Side-chain substitutions in a helical minibinder against an ESAT-6-like protein

The starting design was an 86-residue minibinder whose two helices, joined by a short loop, lay along the helices of an ESAT-6-like protein from Clostridia. All structures and binding effects described here were predicted by computation, and none is an experimental finding.

Target sequence: MASTIFDVTPEELESSATKIEGKTSEFTKAYNSIYTAVSDLRVTYKGEASDTFNQRIEGYKNDFSSAEKALKNYVQFLREYAAKMKSTENEIKSKASSLSVGQ

Starting design: EEEEEEREERRRERKELREKFEESHEKQLDEHRKLLGIIRSFLDSIPEEKVEARKQARELLKGLEKVIKDKLEIAEEFLEALDALD

Computed backbone of the complex, before any changes:
């Protein structure tokens, strides 16, 4: 049977991008809260173990930042793809309308 | 025919993006899970009589668990979106 080229509409893809964007915001809030909590804990619990822990945790900041940036790029990808789908659909409809009218 | 070849090329590009995403995602999850272990070990090292410090460490653990959960949900949504384009 004939294959289906698109199983999703541009609007559904934009909806997915919006969902991911919102979850990315929550991800960012969560990891920022981690470092706030680490700072608070360092005041409450002092010592060599605490200092070592803080040093190890600090080393992960770049990993969180890189993850956040990547997630934002994926959101952008989905939105650009949805825009391309709309543009392609409009071109097809315009060509089909021209054929119907002129011929 | 030419239009069909362009669509096939775009499908190949999406497949490569999916593979790149999955590889990067798994690598980041591995790093976050290592951090989870570090926090858990630290919590275990705090004497039980230091109630407030242990409470703060447990909240820190919960925070990282949410970070991991959010990352997993995002991956699921993104991969589902890519699958729908095939």
């Amino acid at each position: 049977m004939a294959s289906t080229i698109f199983d999703v509409t541009p609007e559904e893809l934009e909806s997915s991008a919006t969902k991911i964007e919102g979850k990315t915001s929550e991800f960012t809030k969560a990891y920022n809260s981690i470092y706030t909590a680490v700072s608070d804990l360092r005041v409450t619990y002092k010592g060599e173990a605490s200092d070592t822990f803080n040093q190890r945790i600090e080393g992960y900041k770049n990993d969180f930042s890189s993850a956040e940036k990547a997630l934002k790029n994926y959101v952008q990808f989905l939105r650009e793809y949805a825009a391309k789908m709309k543009s392609t659909e409009n071109e097809i409809k315009s060509k089909a309308s021209s054929l119907s009218v002129g011929q | 025919e030419e239009e069909e070849e362009e669509r096939e090329e775009r499908r190949r590009e999406r497949k490569e993006l999916r593979e790149k995403f999955e590889e990067s995602h798994e690598k980041q999850l591995d790093e976050h899970r290592k951090l989870l272990g570090i926090i858990r070990s630290f919590l275990d090292s705090i004497p039980e009589e230091k109630v407030e410090a242990r409470k703060q460490a447990r909240e820190l653990l919960k925070g990282l668990e949410k970070v991991i959960k959010d990352k997993l949900e995002i991956a699921e949504e993104f991969l589902e979106a890519l699958d729908a384009l095939d």

The binder's first helix presented Leu35, Ile38, Ile39 and Phe42 to a largely hydrophobic target surface around Phe53. Its loop covered target Tyr45, and its second helix ran back past target Ile34, Phe27 and Ile20. Each mutant was compared with the working design, the best obtained up to that point. All substitutions were in the binder.

The first mutant, Leu35 to Glu with Glu77 to Arg, was predicted to weaken binding greatly. Leu35 had rested against target Ile57, Tyr60 and Phe64, whereas glutamate reached only Tyr60, and a charge probably suited this nonpolar patch poorly. Arg77 kept target Ile20 but lost Lys19.

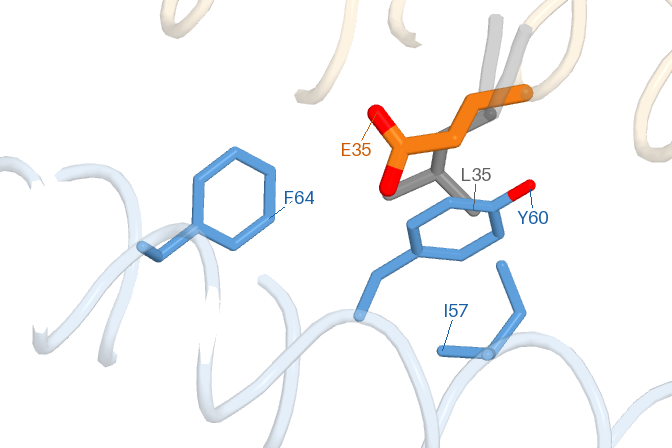
Leu35 to Glu, with the old side chain in gray, the new in orange, and target Ile57, Tyr60 and Phe64 in blue. Each close-up shows one of several predicted models, with close polar atoms joined by dashes; the text counts only contacts that most of the models share.

With Leu35 to Lys and Phe42 to Met, computed binding fell steeply. Lys35 formed a salt bridge with target Asp63 but, like glutamate, gave up Ile57 and Phe64. Met42 left target Leu41, Tyr45 and Ser50 for Thr52 and Arg56, retaining Phe53. Either loss could have contributed.

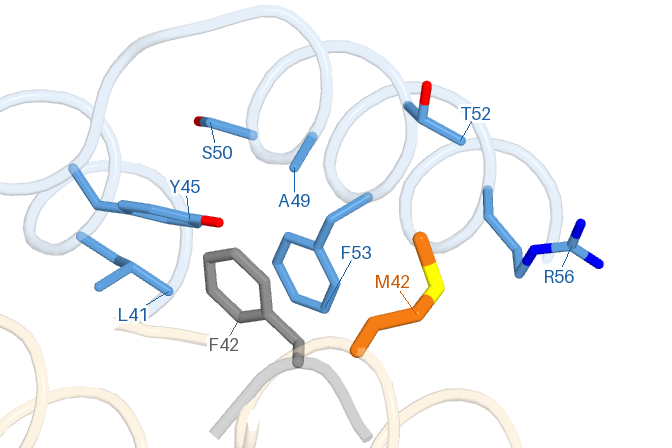
Phe42 to Met, with target Leu41, Tyr45, Ser50, Thr52, Phe53 and Arg56.

Lys50 to Arg with Phe78 to Glu came out behind in the prediction. Arg50 stayed on target Tyr45 and added a hydrogen bond to the Thr44 backbone. Phe78 had nestled among target Ile20, Tyr74, Phe77 and Leu78, but glutamate engaged only Tyr74, making lost hydrophobic contact the likelier cause.

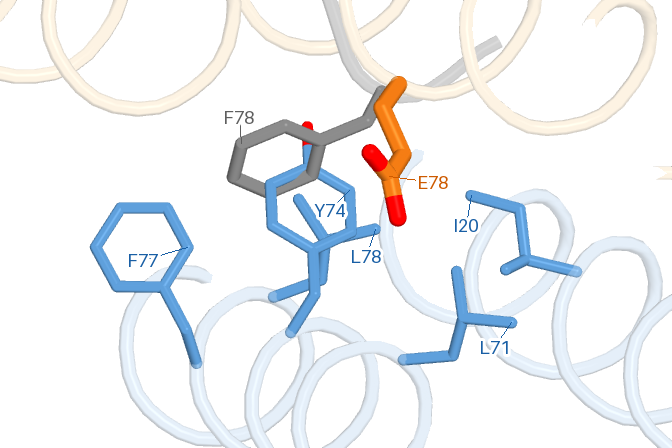
Phe78 to Glu, with target Ile20, Tyr74, Phe77 and Leu78.

Leu60 to Tyr with Glu73 to His was predicted to destabilize the complex severely. Tyrosine exchanged target Ile34, Val38 and Phe53 for Ala37 and Leu41, perhaps because its rigid ring could not fit where leucine had. His73 lost the salt bridge to target Lys23 and found no lasting partner.

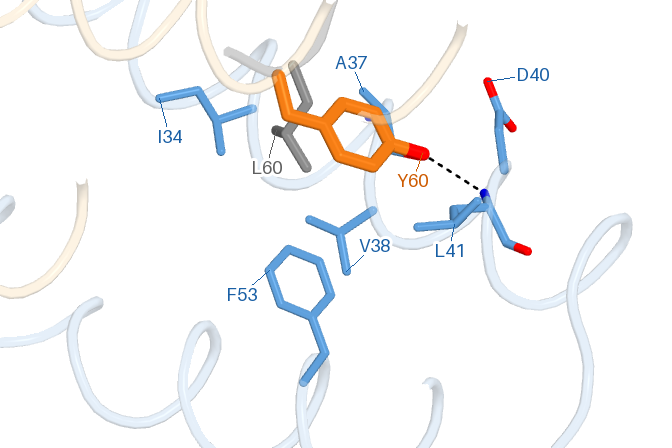
Leu60 to Tyr, with target Ile34, Ala37, Val38, Leu41 and Phe53.

Phe42 to Ala with Ala84 to Gln underperformed by a wide margin in silico. The mutant could not be placed reliably, so its contacts were unknown. Alanine would plausibly leave a gap among target Leu41, Tyr45, Ser50 and Phe53, while glutamine might disturb the close approach to target Asp7 and Val8.

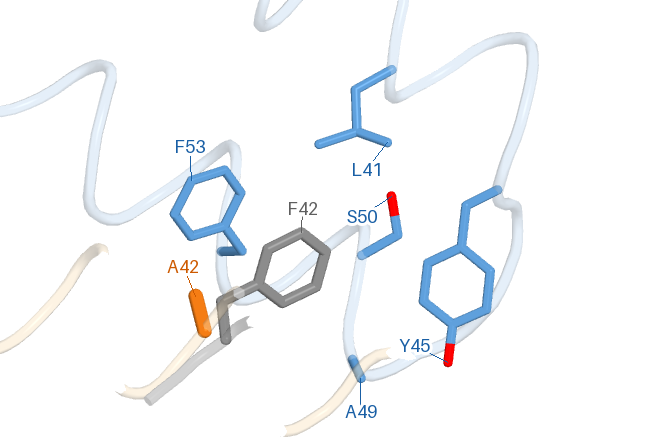
Phe42 to Ala, laid onto the earlier design's pose, with target Leu41, Tyr45, Ser50 and Phe53.

Computed binding dropped sharply with Phe42 to Leu and Ala81 to Glu. The shorter leucine retained target Tyr45 and Phe53 but no longer reached Leu41 or Ser50. Glu81 traded target Leu78 for Leu13 and Ser16, and its hydrogen bond to Ser16 may have been poor compensation for placing a charge beside nonpolar residues.

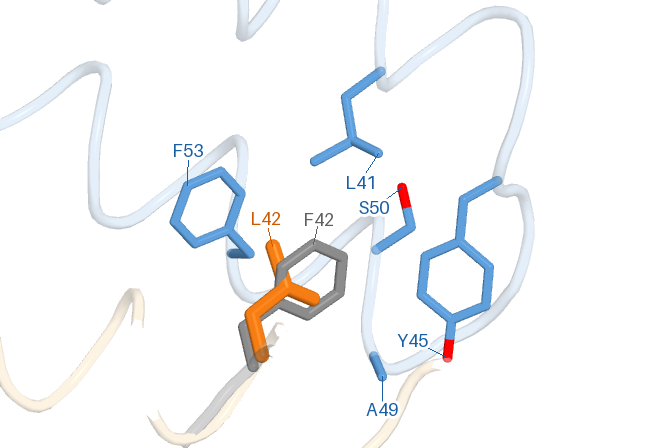
Phe42 to Leu, with target Leu41, Tyr45, Ser50 and Phe53.

Gly63 to Val with Ile74 to Leu was predicted to weaken binding. Valine sat more fully against target Ala30 and Ile34, and Leu74 added target Ile20 to Lys23 and Leu71. These gains did not explain the result, although nearby losses, including binder Val67 from target Tyr31, suggested a disturbed fit.

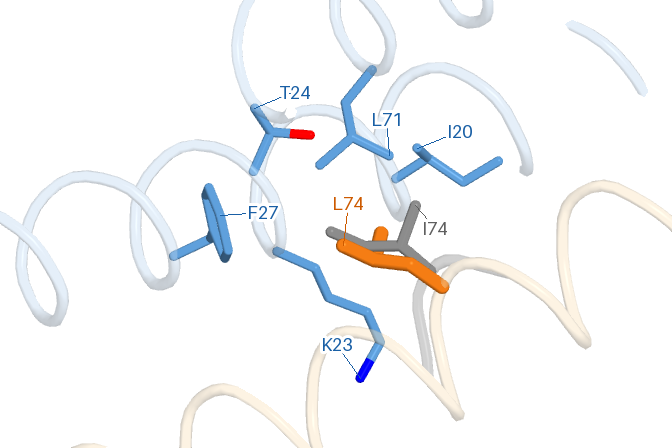
Ile74 to Leu, with target Ile20, Lys23 and Leu71.

Glu31 to Lys with Leu60 to Met was predicted to strengthen binding, and this mutant became the working design. Glu31 had faced the like charge of target Asp63, with which lysine now formed a salt bridge. Met60 kept target Ile34, Val38 and Phe53 while adding Ala37 and Leu41, its flexible chain apparently fitting where tyrosine had not. Both changes could have helped.

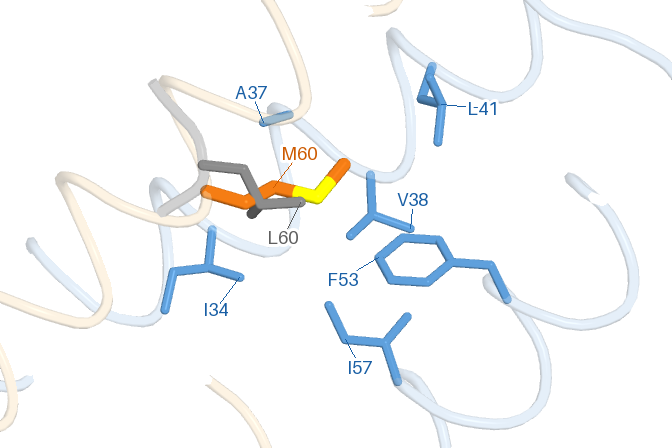
Leu60 to Met, with target Ile34, Ala37, Val38, Leu41 and Phe53.

Computed binding went down with Lys31 to Ala and Lys50 to Phe. Alanine only grazed target Tyr60 and Asp63, while Phe50 remained on target Tyr45. The missing salt bridge was the clearest explanation, though a cost from replacing Lys50 could not be excluded.

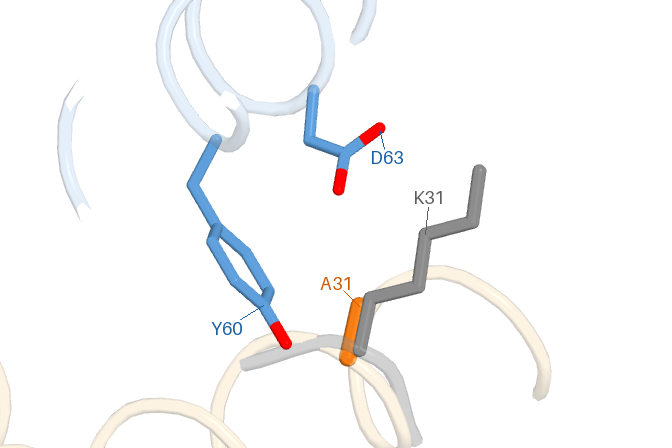
Lys31 to Ala, with target Tyr60 and Asp63.

Gln28 to Ser with Asp70 to Leu left predicted binding about the same. Serine largely withdrew from target Ala67. Leu70 removed a like-charge pairing with target Glu26 and reached Lys23, but sacrificed a hydrogen bond to the Phe27 backbone. Gains and losses may have cancelled, and neither substitution was kept.

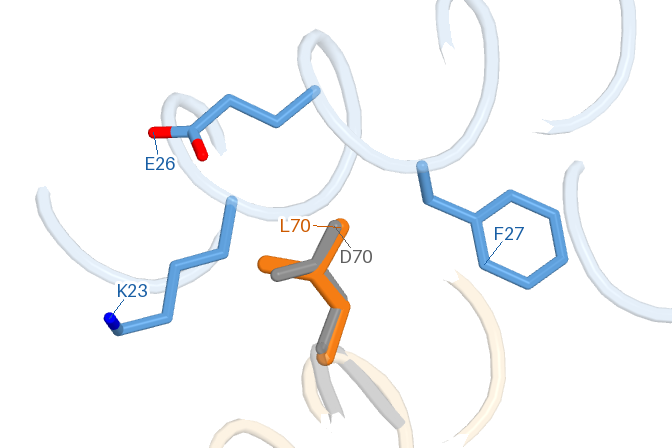
Asp70 to Leu, with target Lys23, Glu26 and Phe27.

Arg10 to Glu with Glu59 to Lys came out level in the prediction and was set aside. Glu10 replaced repulsion from target Lys84 with a salt bridge and hydrogen-bonded to Tyr81, while position 59 still only brushed target Ala37. Charge pairing at this end of the interface may have been too exposed to water to matter.

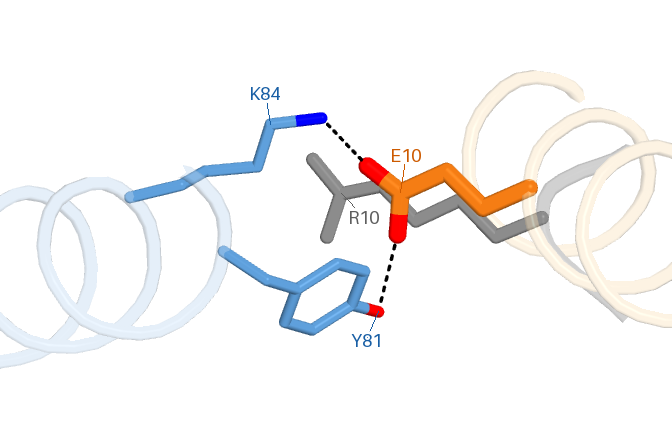
Arg10 to Glu, with target Tyr81 and Lys84.

Leu17 to Val with His32 to Tyr outperformed the working design in silico and replaced it. Val17 touched target Tyr74 as well as Phe77. His32 had by then been contacting only target Phe64, whereas the larger tyrosine also reached Phe27. Fuller contact with these aromatic rings probably helped, although neither substitution was tested alone.

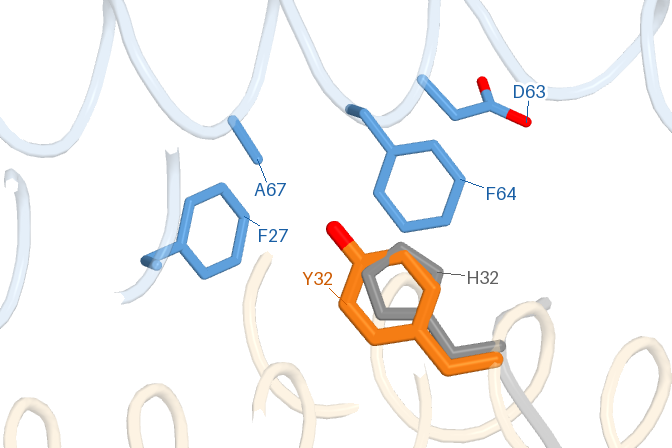
His32 to Tyr, with target Phe27 and Phe64.

Computed binding hardly moved with Ile38 to Tyr and Gly63 to Trp, and both were dropped. Tyr38 met the same target residues as isoleucine, Phe53 and Arg56, and Trp63 lay against target Ala30 and Ser33. Both sites appeared to have room for bulk without rewarding it.

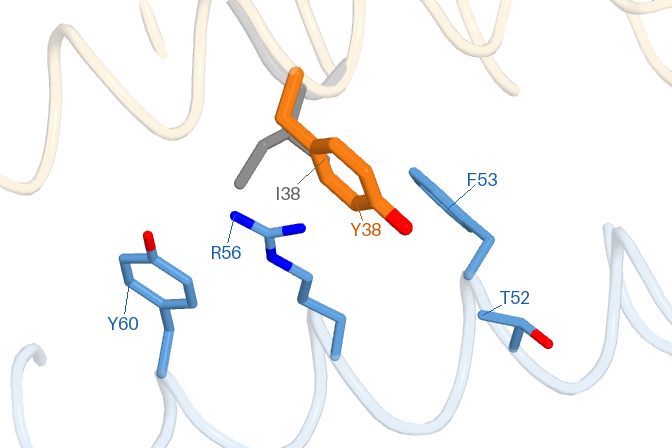
Ile38 to Tyr, with target Phe53 and Arg56.

Phe42 to Arg with Glu77 to Ala had little predicted effect and was not retained. Arginine lost target Leu41 but still spanned Tyr45, Ser50 and Phe53, and hydrogen-bonded to Ser50. Methionine and leucine had both lost Ser50, so reach across this site may have mattered more than aromaticity. Ala77 kept target Ile20 but gave up a hydrogen bond to Ser16.

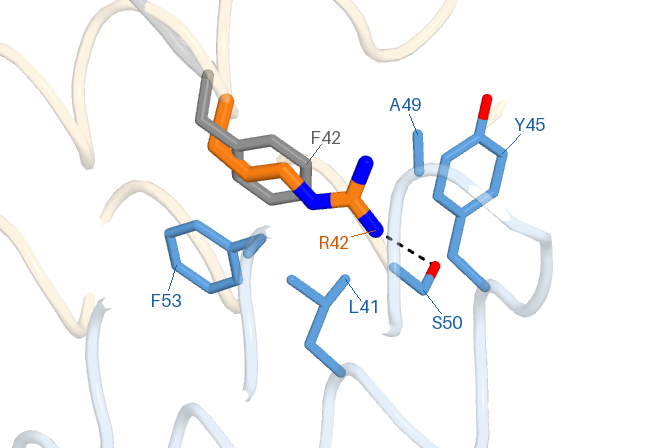
Phe42 to Arg, with target Leu41, Tyr45, Ser50 and Phe53.

For Gln56 to His with Lys66 to Tyr, the predicted stability of the complex was essentially unchanged, and the working design stood. Histidine stayed against target Asp40, Leu41 and Thr44 without glutamine's hydrogen bonds. Tyr66 shed both a salt bridge to target Glu26 and repulsion from Lys23. These polar interactions seemed to contribute little on balance.

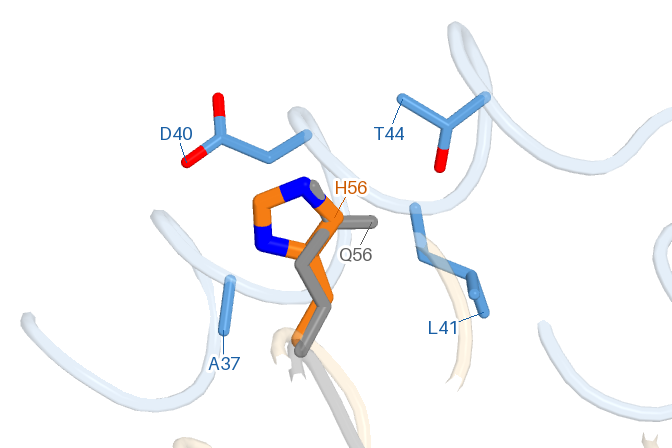
Gln56 to His, with target Asp40, Leu41 and Thr44.

Arg14 to Leu with Lys20 to Asp roughly tied with the working design in silico and was not adopted. Leu14 exchanged a hydrogen bond to target Tyr81 for nonpolar contact with Phe77, while still touching Tyr81. Asp20 gained a hydrogen bond to target Tyr74, which lysine had only skimmed. The exchanges were apparently of similar worth.

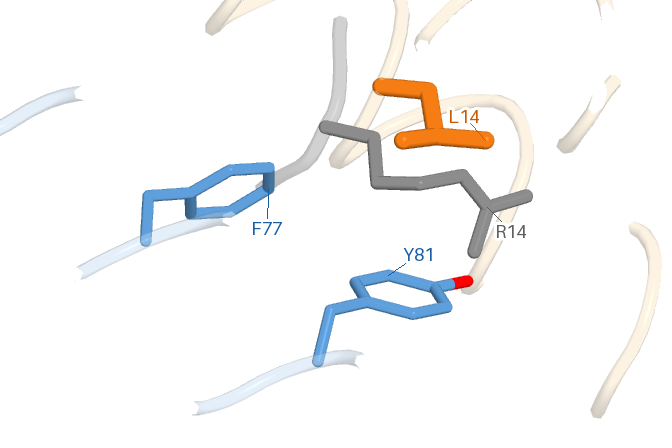
Arg14 to Leu, with target Phe77 and Tyr81.

The best design overall carried Leu17 to Val, Glu31 to Lys, His32 to Tyr and Leu60 to Met. It came out far ahead of the starting design in the prediction, with a confidently modelled interface.

Final design: EEEEEEREERRRERKEVREKFEESHEKQLDKYRKLLGIIRSFLDSIPEEKVEARKQAREMLKGLEKVIKDKLEIAEEFLEALDALD

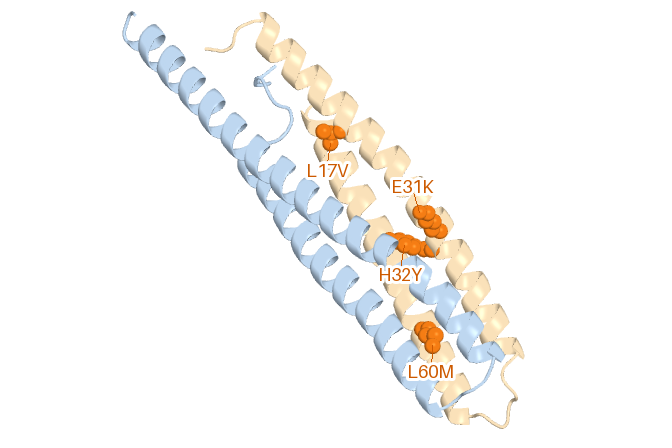
The final complex, with the target in pale blue, the binder in pale orange and the substituted side chains as orange spheres.

Because substitutions came in pairs, the preferences of single positions remained inferences. The predictions favored a binder that covered the target's hydrophobic surface closely, with leucine at binder position 35 against target Ile57, Tyr60 and Phe64, and phenylalanine at 78 against Ile20, Tyr74, Phe77 and Leu78. Position 42 called for a large side chain spanning target Tyr45, Ser50 and Phe53, as phenylalanine and arginine did. Flexible methionine suited position 60, while tyrosine at 32 and valine at 17 complemented the target's aromatic rings. The best-supported charge pair was binder Lys31 with target Asp63.

The predictions argued against charges at binder positions 35 and 78, a bulky ring at 60, and side chains at 42 that left its site partly uncovered. Added bulk at 38 and 63, or rearranged polar contacts around the periphery, brought no computed gain.